Target, phospholipase A2 from Anatidae: MNSLLVLALLPADFPPGSSLAGGNLWDLQKMLTKVTGRNAILYYSFYGCYCGLGGRGRPKDATDRCCQLHDTCYDGLLRHGCDAKKQRYRYSWHGGSPTCHRDSWCAQLSCECDRSLGLCLRSSRRSYSKRYRLYPRYRCR

Starting antibody Fv: VH: EVQLVESGGGLVQPGGSLRLSCAASGYTFDDYMIHWVRQAPGKGLEWIGGILPDLGLTIFSPKFKGRFTISADTSKNTAYLQMNSLRAEDTAVYYCARLEDYGYLAYWGQGTLVTVSS VL: DIQMTQSPSSLSASVGDRVTITCRASSSVDDLWLHWYQQKPGKAPKLLIYSTDNLQSGVPSRFSGSRSGTDFTLTISSLQPEDFATYYCQQNDGSGLRATFGQGTKVEIK

Backbone model:
Amino acid sequence: MNSLLVLALLPADFPPGSSLAGGNLWDLQKMLTKVTGRNAILYYSFYGCYCGLGGRGRPKDATDRCCQLHDTCYDGLLRHGCDAKKQRYRYSWHGGSPTCHRDSWCAQLSCECDRSLGLCLRSSRRSYSKRYRLYPRYRCR
Amino acid sequence: EVQLVESGGGLVQPGGSLRLSCAASGYTFDDYMIHWVRQAPGKGLEWIGGILPDLGLTIFSPKFKGRFTISADTSKNTAYLQMNSLRAEDTAVYYCARLEDYGYLAYWGQGTLVTVSS
Amino acid sequence: DIQMTQSPSSLSASVGDRVTITCRASSSVDDLWLHWYQQKPGKAPKLLIYSTDNLQSGVPSRFSGSRSGTDFTLTISSLQPEDFATYYCQQNDGSGLRATFGQGTKVEIK
Repeated sequence: MNSLLVLALLPADFPPGSSLAGGNLWDLQKMLTKVTGRNAILYYSFYGCYCGLGGRGRPKDATDRCCQLHDTCYDGLLRHGCDAKKQRYRYSWHGGSPTCHRDSWCAQLSCECDRSLGLCLRSSRRSYSKRYRLYPRYRCR
Repeated sequence: EVQLVESGGGLVQPGGSLRLSCAASGYTFDDYMIHWVRQAPGKGLEWIGGILPDLGLTIFSPKFKGRFTISADTSKNTAYLQMNSLRAEDTAVYYCARLEDYGYLAYWGQGTLVTVSS
Repeated sequence: DIQMTQSPSSLSASVGDRVTITCRASSSVDDLWLHWYQQKPGKAPKLLIYSTDNLQSGVPSRFSGSRSGTDFTLTISSLQPEDFATYYCQQNDGSGLRATFGQGTKVEIK
């Protein structure tokens, strides 16, 4: 549990141009917030067994399965030499969804992993449950 | 049916304090932020701040930080706006509203009038 | 901080008129975060349009929203007697949590 991390990431006054150490996780959070319409840090950073840091066990619901698939997407990229958690990318916003720009192999595929997550989370909105929003990871088996 | 009902408004002297309540029903209270918005007589809408009830996390417009605090009691499905050091310019109707996905406010209470008069 | 400027501040119009209200942001604003409200005296605001051009359920189709550059527009295609009210735009920041309202546009009967 990273309650201090959540507090550090929720300043009332985000300055324009602020960034977190570690690069692409900030791009992910911004994209997810736009795609889902919900602040991704508040609603998805600690959700279920797979949304946020690491994961194991049976995913709790459709939202958690989206995050499980995204973890698998990142793991696949890492096995081929692409650290998506640190890779910056560019995308445009068209018709209510992101469109990833052509770029290096790693940038483009990192963007596609994140795009797929955002769309999956949006389509699963109806089954989102607050009981999983701060789910204790020790219950994931 | 989603409903929000404000209460606690009234007449108060400058420098005084007042606590407003926003009672919510018809939805899972912890799933959505509650925002407070005020409107001085003849003036526009002004966002004060909000709370995500189960986390107790608050945000504020920079204008109101320090004098106003927001809290919630999830057992009563109620959010609160505590106003301290009240001034004449704080005279307004105070609304609570539920923050929807994409940041709009579809459900509002009826408002409660606060009058700060010397 | 983002500021919203509505124009005009007020207008007079007749039943049947086409009415256009503009909201300009002081900086770039995403379509997703710009919304329109109607408020009648003594009542809470009522959502009309969310995310620039999506009509809220139960709102008549004579209301529409659009964007050109930094200008967002609310249009009433044929003004009705019940449309005499004050209209506000509202936007959110990139977090989706913080809100800012325009100063309002009062639509009066001529």

The site spans the target's helical residues T33 to T36, the G37 to N39 loop, nearby L42, and a basic stretch carrying R125, K130 and R133. At the start, VH aspartates pair with the basic stretch and R38, VH Y102 lies against T36 and G37, and VL covers T33, K34 and N39.

All structures and binding effects here are a prediction model's presumably reasonable guesses, not measurements. Numbering is sequential along each chain, and residues without a VH or VL label belong to the target. Each variant is built on and compared with the reference, the best design so far.

What happens with VH D54Y + VH Y102N?

Prediction: binding is essentially unchanged, so neither mutation is kept. In CDR-H2, VH Y54 gives up a salt bridge to R133 but packs against R133 and L134 and hydrogen-bonds to the L42 backbone. In CDR-H3, the tyrosine had packed on T36 and G37 and hydrogen-bonded to the V35 and G37 backbones, whereas VH N102 only grazes T33. The pose shifts and VH D31 pairs with R133, so gains may offset losses.

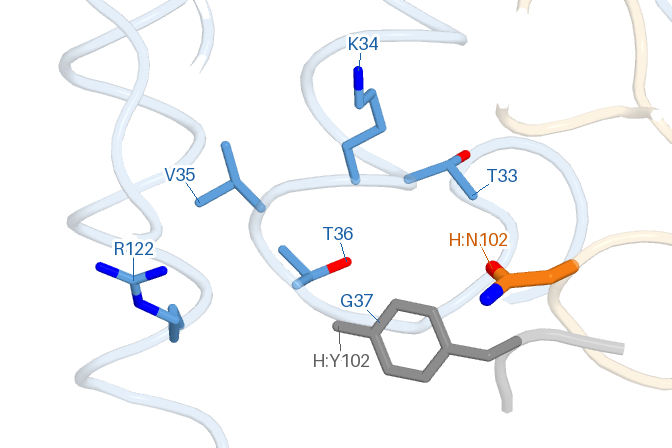
VH Y102N near T33 to G37 and R122, with the old side chain gray, the new one orange and target residues blue. Here and below, any dashes link polar atoms that lie close in one sampled model; some don't hold up in repeat predictions, and the text doesn't count them.

How does VH Y102D + VL R98Y fare?

Prediction: binding is greatly reduced, and the pair is dropped. The model cannot place this antibody with confidence, so there are no new contacts to read. VL R98, in CDR-L3, had only brushed A12. A carboxylate at VH 102 might sit poorly against backbone carbonyls, but either mutation could be responsible.

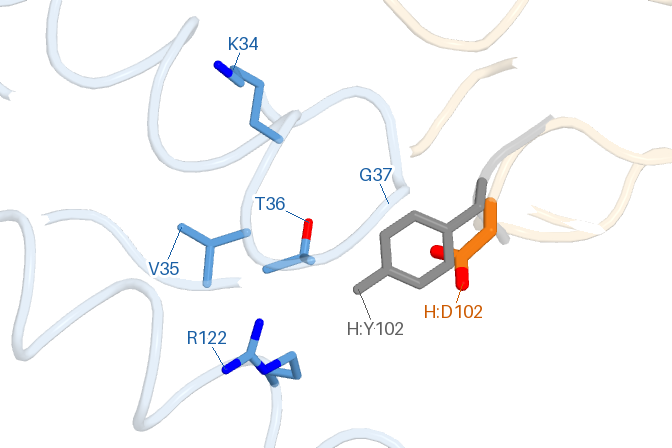
VH Y102D laid onto the reference pose, near K34 to G37 and R122.

What about VH L52M + VH Y102S?

Prediction: the calculation has no clear preference, and the reference stays. VH S102 makes no lasting contact. In a shifted pose, VH M52 in CDR-H2 packs on L42 where the leucine had met R133, and VH D101 settles against G37. Here the tyrosine's loss is tolerated, perhaps through this rearrangement.

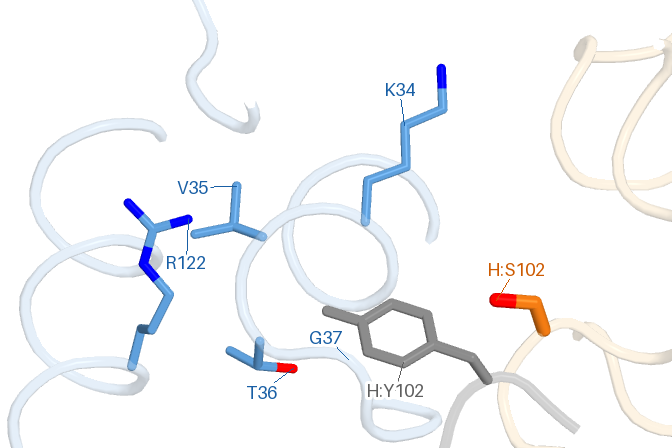
VH Y102S beside K34 to G37 and R122.

What does VH Y102L do alone?

Prediction: binding is about the same, and the mutation is not kept. The leucine packs on T33 in place of T36 and G37. As the antibody moves, VH L52 reaches L42 and VL L32 reaches K30. The starting design evidently has comparable alternatives to its tyrosine contacts.

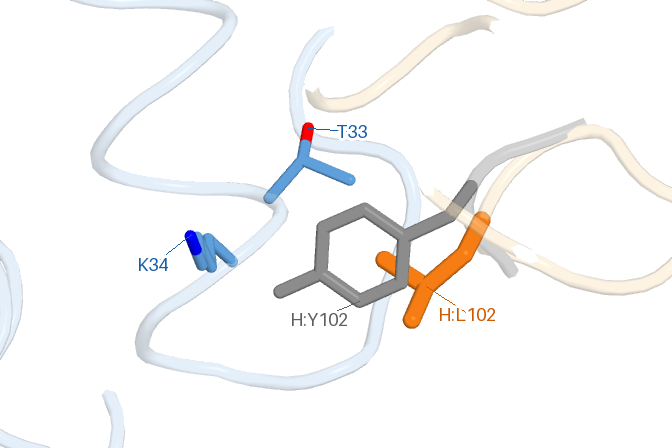
VH Y102L near T33 and K34, with the reference laid onto the new pose.

What follows from VH M33F, in CDR-H1?

Prediction: there is no appreciable change, so methionine stays. It had scarcely touched Y43, while the phenylalanine packs on L42, a natural hydrophobic partner. The pose also shifts, bringing VH Y102 against K34 and VL L32 against K30. These extra contacts bring no net benefit.

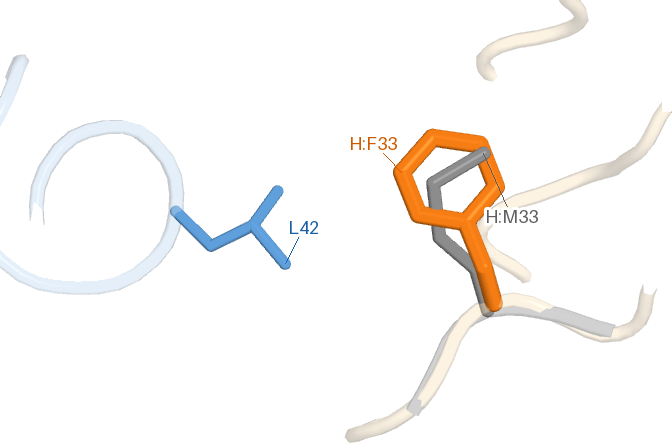
VH M33F beside L42, with the reference laid onto the new pose.

What is the effect of VH Y32L + VH Y102F?

Prediction: binding is improved, and this variant becomes the reference. VH F102 keeps the packing on T36 and G37 and the backbone hydrogen bond with G37, but loses the bond to V35. In CDR-H1, VH L32 surrenders a hydrogen bond to R125 and only skims R38, Y43 and R125. The pose shifts, and VH D101 stops packing on R38. Removing hydroxyls may lower the cost of shedding water, but the contacts do not explain the gain, and neither mutation can be credited alone.

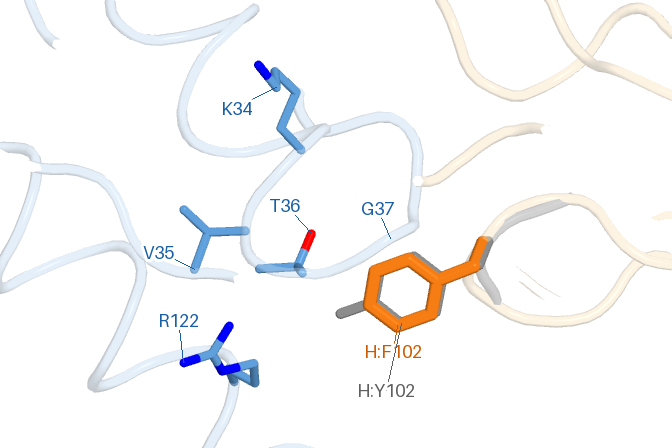
VH Y102F against K34 to G37, with R122 nearby.

Where does VH D30A + VH F102S lead?

Prediction: the variant binds far more weakly and is discarded. VH A30, in CDR-H1, cannot form the aspartate's salt bridge with K130, and VH S102 exchanges the hold on T36 and G37 for a faint touch on T33. In the shifted pose VH D31 picks up K130, but VH D101 loses its salt bridges to R38 and R125. Serine was tolerated in an earlier background, so the damage may reflect the combination or the changed reference.

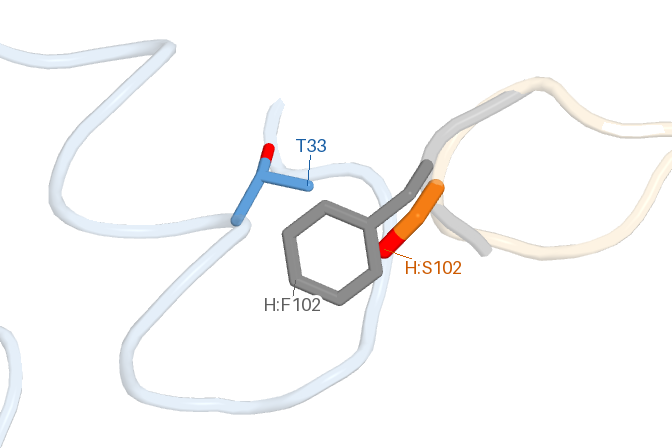
VH F102S near T33, with the reference laid onto the new pose.

How does the target receive VL S95D, in CDR-L3?

Prediction: the mutation is disfavored, and serine stays. The backbone hydrogen bond to N39 survives, but the pose moves. VL D30 loses its salt bridge with K34, and VL L32 leaves K34 and W93 for G96. New packing by VH F102 on V35 and VL W33 on K34 apparently does not compensate. Even against a basic target, an added acid can cost more than it brings.

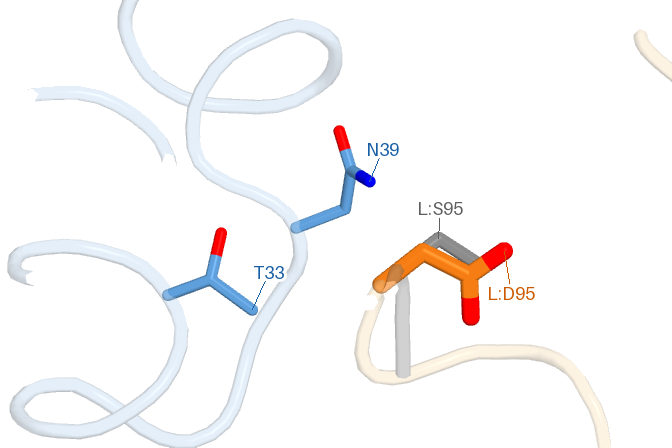
VL S95D near T33 and N39.

What does VH M33F do on the present reference?

Prediction: binding is tighter, and the mutation is carried forward. Again a marginal contact with Y43 becomes packing on L42, which VH L57 and VL L97 now relinquish. This time the pose holds, VH D31 gains a salt bridge with R38, and VH D101 packs on R38 again. The same mutation was neutral before, so its value appears to depend on VH L32, VH F102 or both.

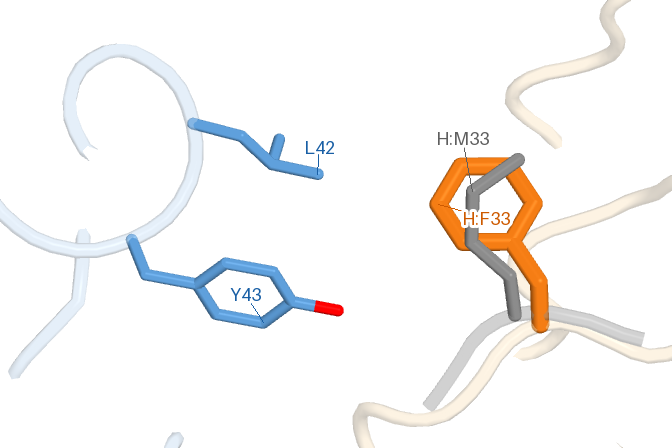
VH M33F beside L42 and Y43.

What comes of VH L32I + VH L52A?

Prediction: binding is reduced, so both leucines stay. VH I32 packs on L42, Y43 and R133, where leucine only brushed Y43 and R125, and VH A52 still reaches L42. However, the pose shifts and VH D31 loses its salt bridge with R38. That pairing may be worth more than the added packing, though the two mutations cannot be separated.

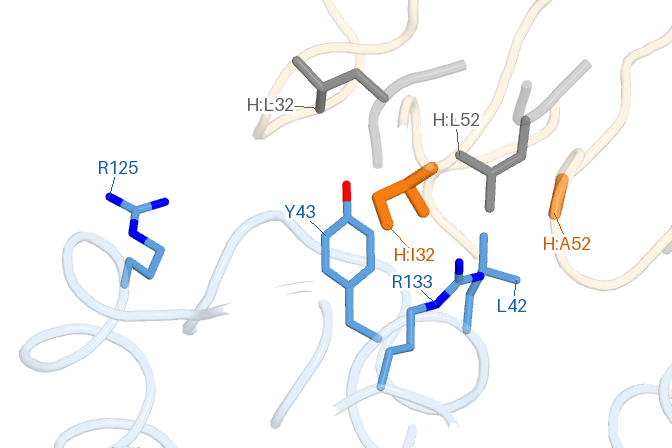
VH L32I + VH L52A among L42, Y43, R125 and R133.

And VH F102G + VL L97F?

Prediction: the calculation strongly disfavors the pair, which is rejected. No reliable pose emerges. Glycine removes the ring that lay on T36 and G37 and could loosen CDR-H3, while phenylalanine might crowd N39, where VL L97 packed. Both explanations are conjecture.

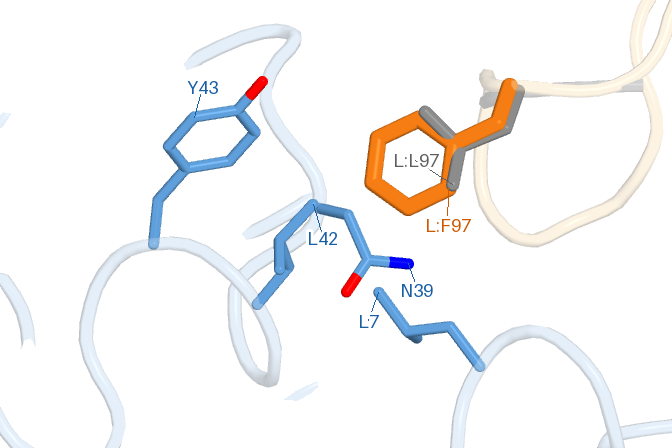
VL L97F laid onto the reference pose, near L7, N39, L42 and Y43.

What happens when CDR-H2 carries VH L55E?

Prediction: binding is effectively unchanged, and leucine is retained. Packing on R133 becomes a salt bridge with it, and VH I59 gains contact with L9. Arginine offers both a hydrocarbon stem and a charged tip, and from this position either seems to serve about equally.

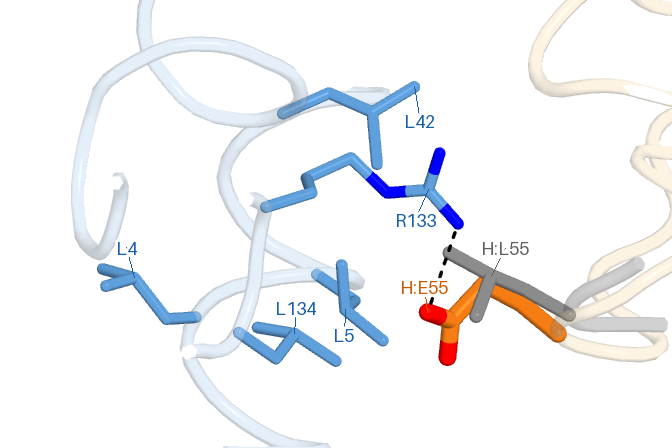
VH L55E near R133, with L4, L5, L42 and L134.

How does VH L52V + VL L32V compare?

Prediction: this variant binds more tightly and becomes the reference. VH V52 leaves L42 and only grazes R133, while VL V32, in CDR-L1, keeps W93 but releases K34. Elsewhere, VH D31 packs on K130 and VL R98 on P11. Shorter side chains may let neighboring residues settle closer, although the contribution of each valine is unknown.

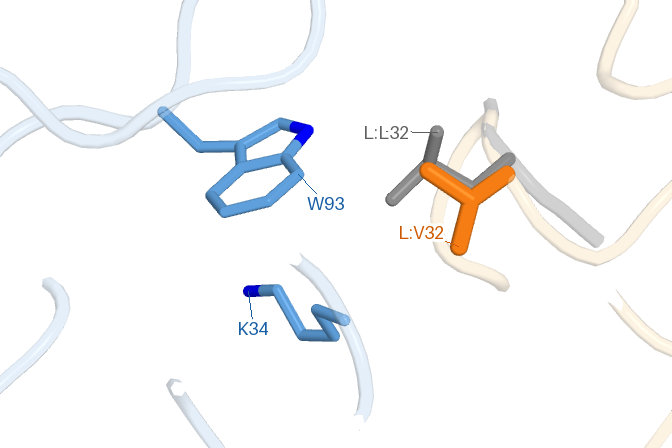
VL L32V beside K34 and W93.

What does VH T28L change?

Prediction: the calculation is indifferent, so threonine stays. This CDR-H1 position packed on K130 in the starting design, but now neither side chain holds a steady contact. The added hydrophobic surface finds no partner, and VL R98 loses P11 without evident cost.

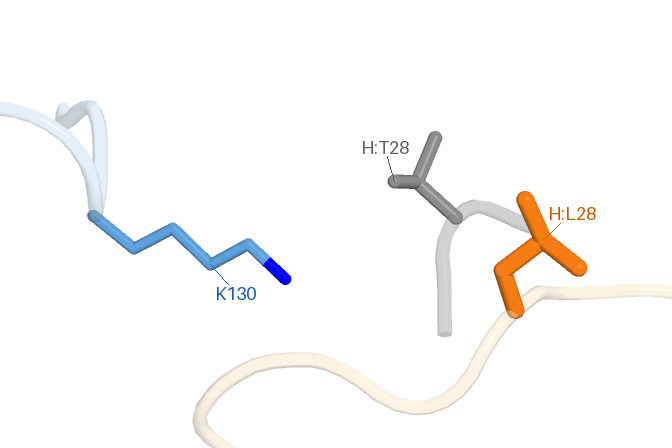
VH T28L near K130.

What about VH D54E + VL R98K, which preserves both charges?

Prediction: binding is weakened, and neither mutation is adopted. The longer VH E54 loses the salt bridge with R133 and merely brushes K130, while VL K98 lets go of P11. The pose shifts, and VH D31 turns to R133, abandoning R38 and Y43. Keeping a charge does not guarantee keeping its geometry, though either mutation could drive this change.

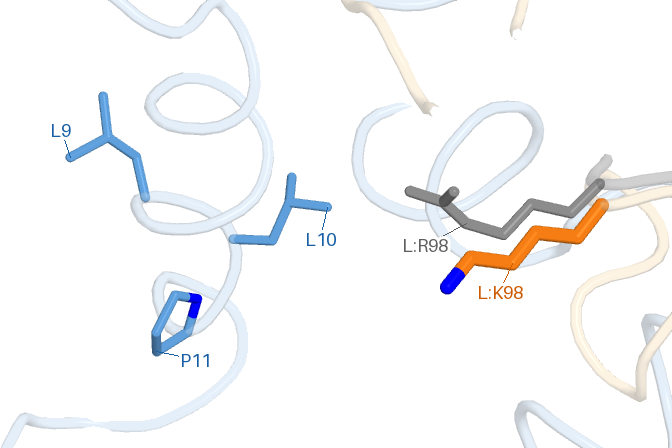
VL R98K near L9, L10 and P11.

The best design carries VH Y32L + VH M33F + VH L52V + VH Y102F + VL L32V. It has a confidently modelled interface and is predicted to bind far more tightly than the starting antibody.

Final design: VH: EVQLVESGGGLVQPGGSLRLSCAASGYTFDDLFIHWVRQAPGKGLEWIGGIVPDLGLTIFSPKFKGRFTISADTSKNTAYLQMNSLRAEDTAVYYCARLEDFGYLAYWGQGTLVTVSS VL: DIQMTQSPSSLSASVGDRVTITCRASSSVDDVWLHWYQQKPGKAPKLLIYSTDNLQSGVPSRFSGSRSGTDFTLTISSLQPEDFATYYCQQNDGSGLRATFGQGTKVEIK

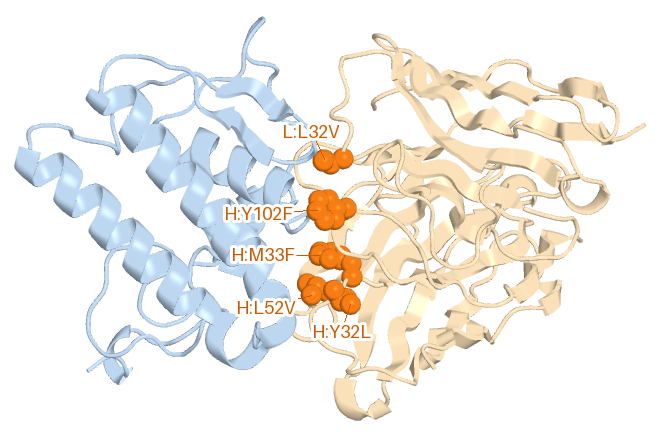
The final complex, with the target pale blue, the antibody pale orange and side chains that differ from the start as orange spheres.

What, then, does this target want? The predictions favor well-placed aspartates facing its basic residues: VH D30 at K130, VH D31 at R38, VH D54 at R133, VH D101 at R38 and R125, and VL D30 at K34. They also favor hydrophobic packing by VH F33 on L42, in the context of VH L32 and VH F102, whose ring lies on T36 and G37. VH L57 and VH I59 cover the helix around L9, VL W33 covers T33, K34 and G37, and VL S95 and VL L97 hold N39. Compact valines at VH 52 and VL 32 are favored as a pair, while VH 28 and VH 55 tolerate the alternatives tried.

The predictions argue against aspartate at VL 95 and against combinations that pull VH D31 or VH D101 away from their basic partners. Small or acidic residues at VH 102 call for caution, since every large predicted loss includes one, though always alongside another mutation.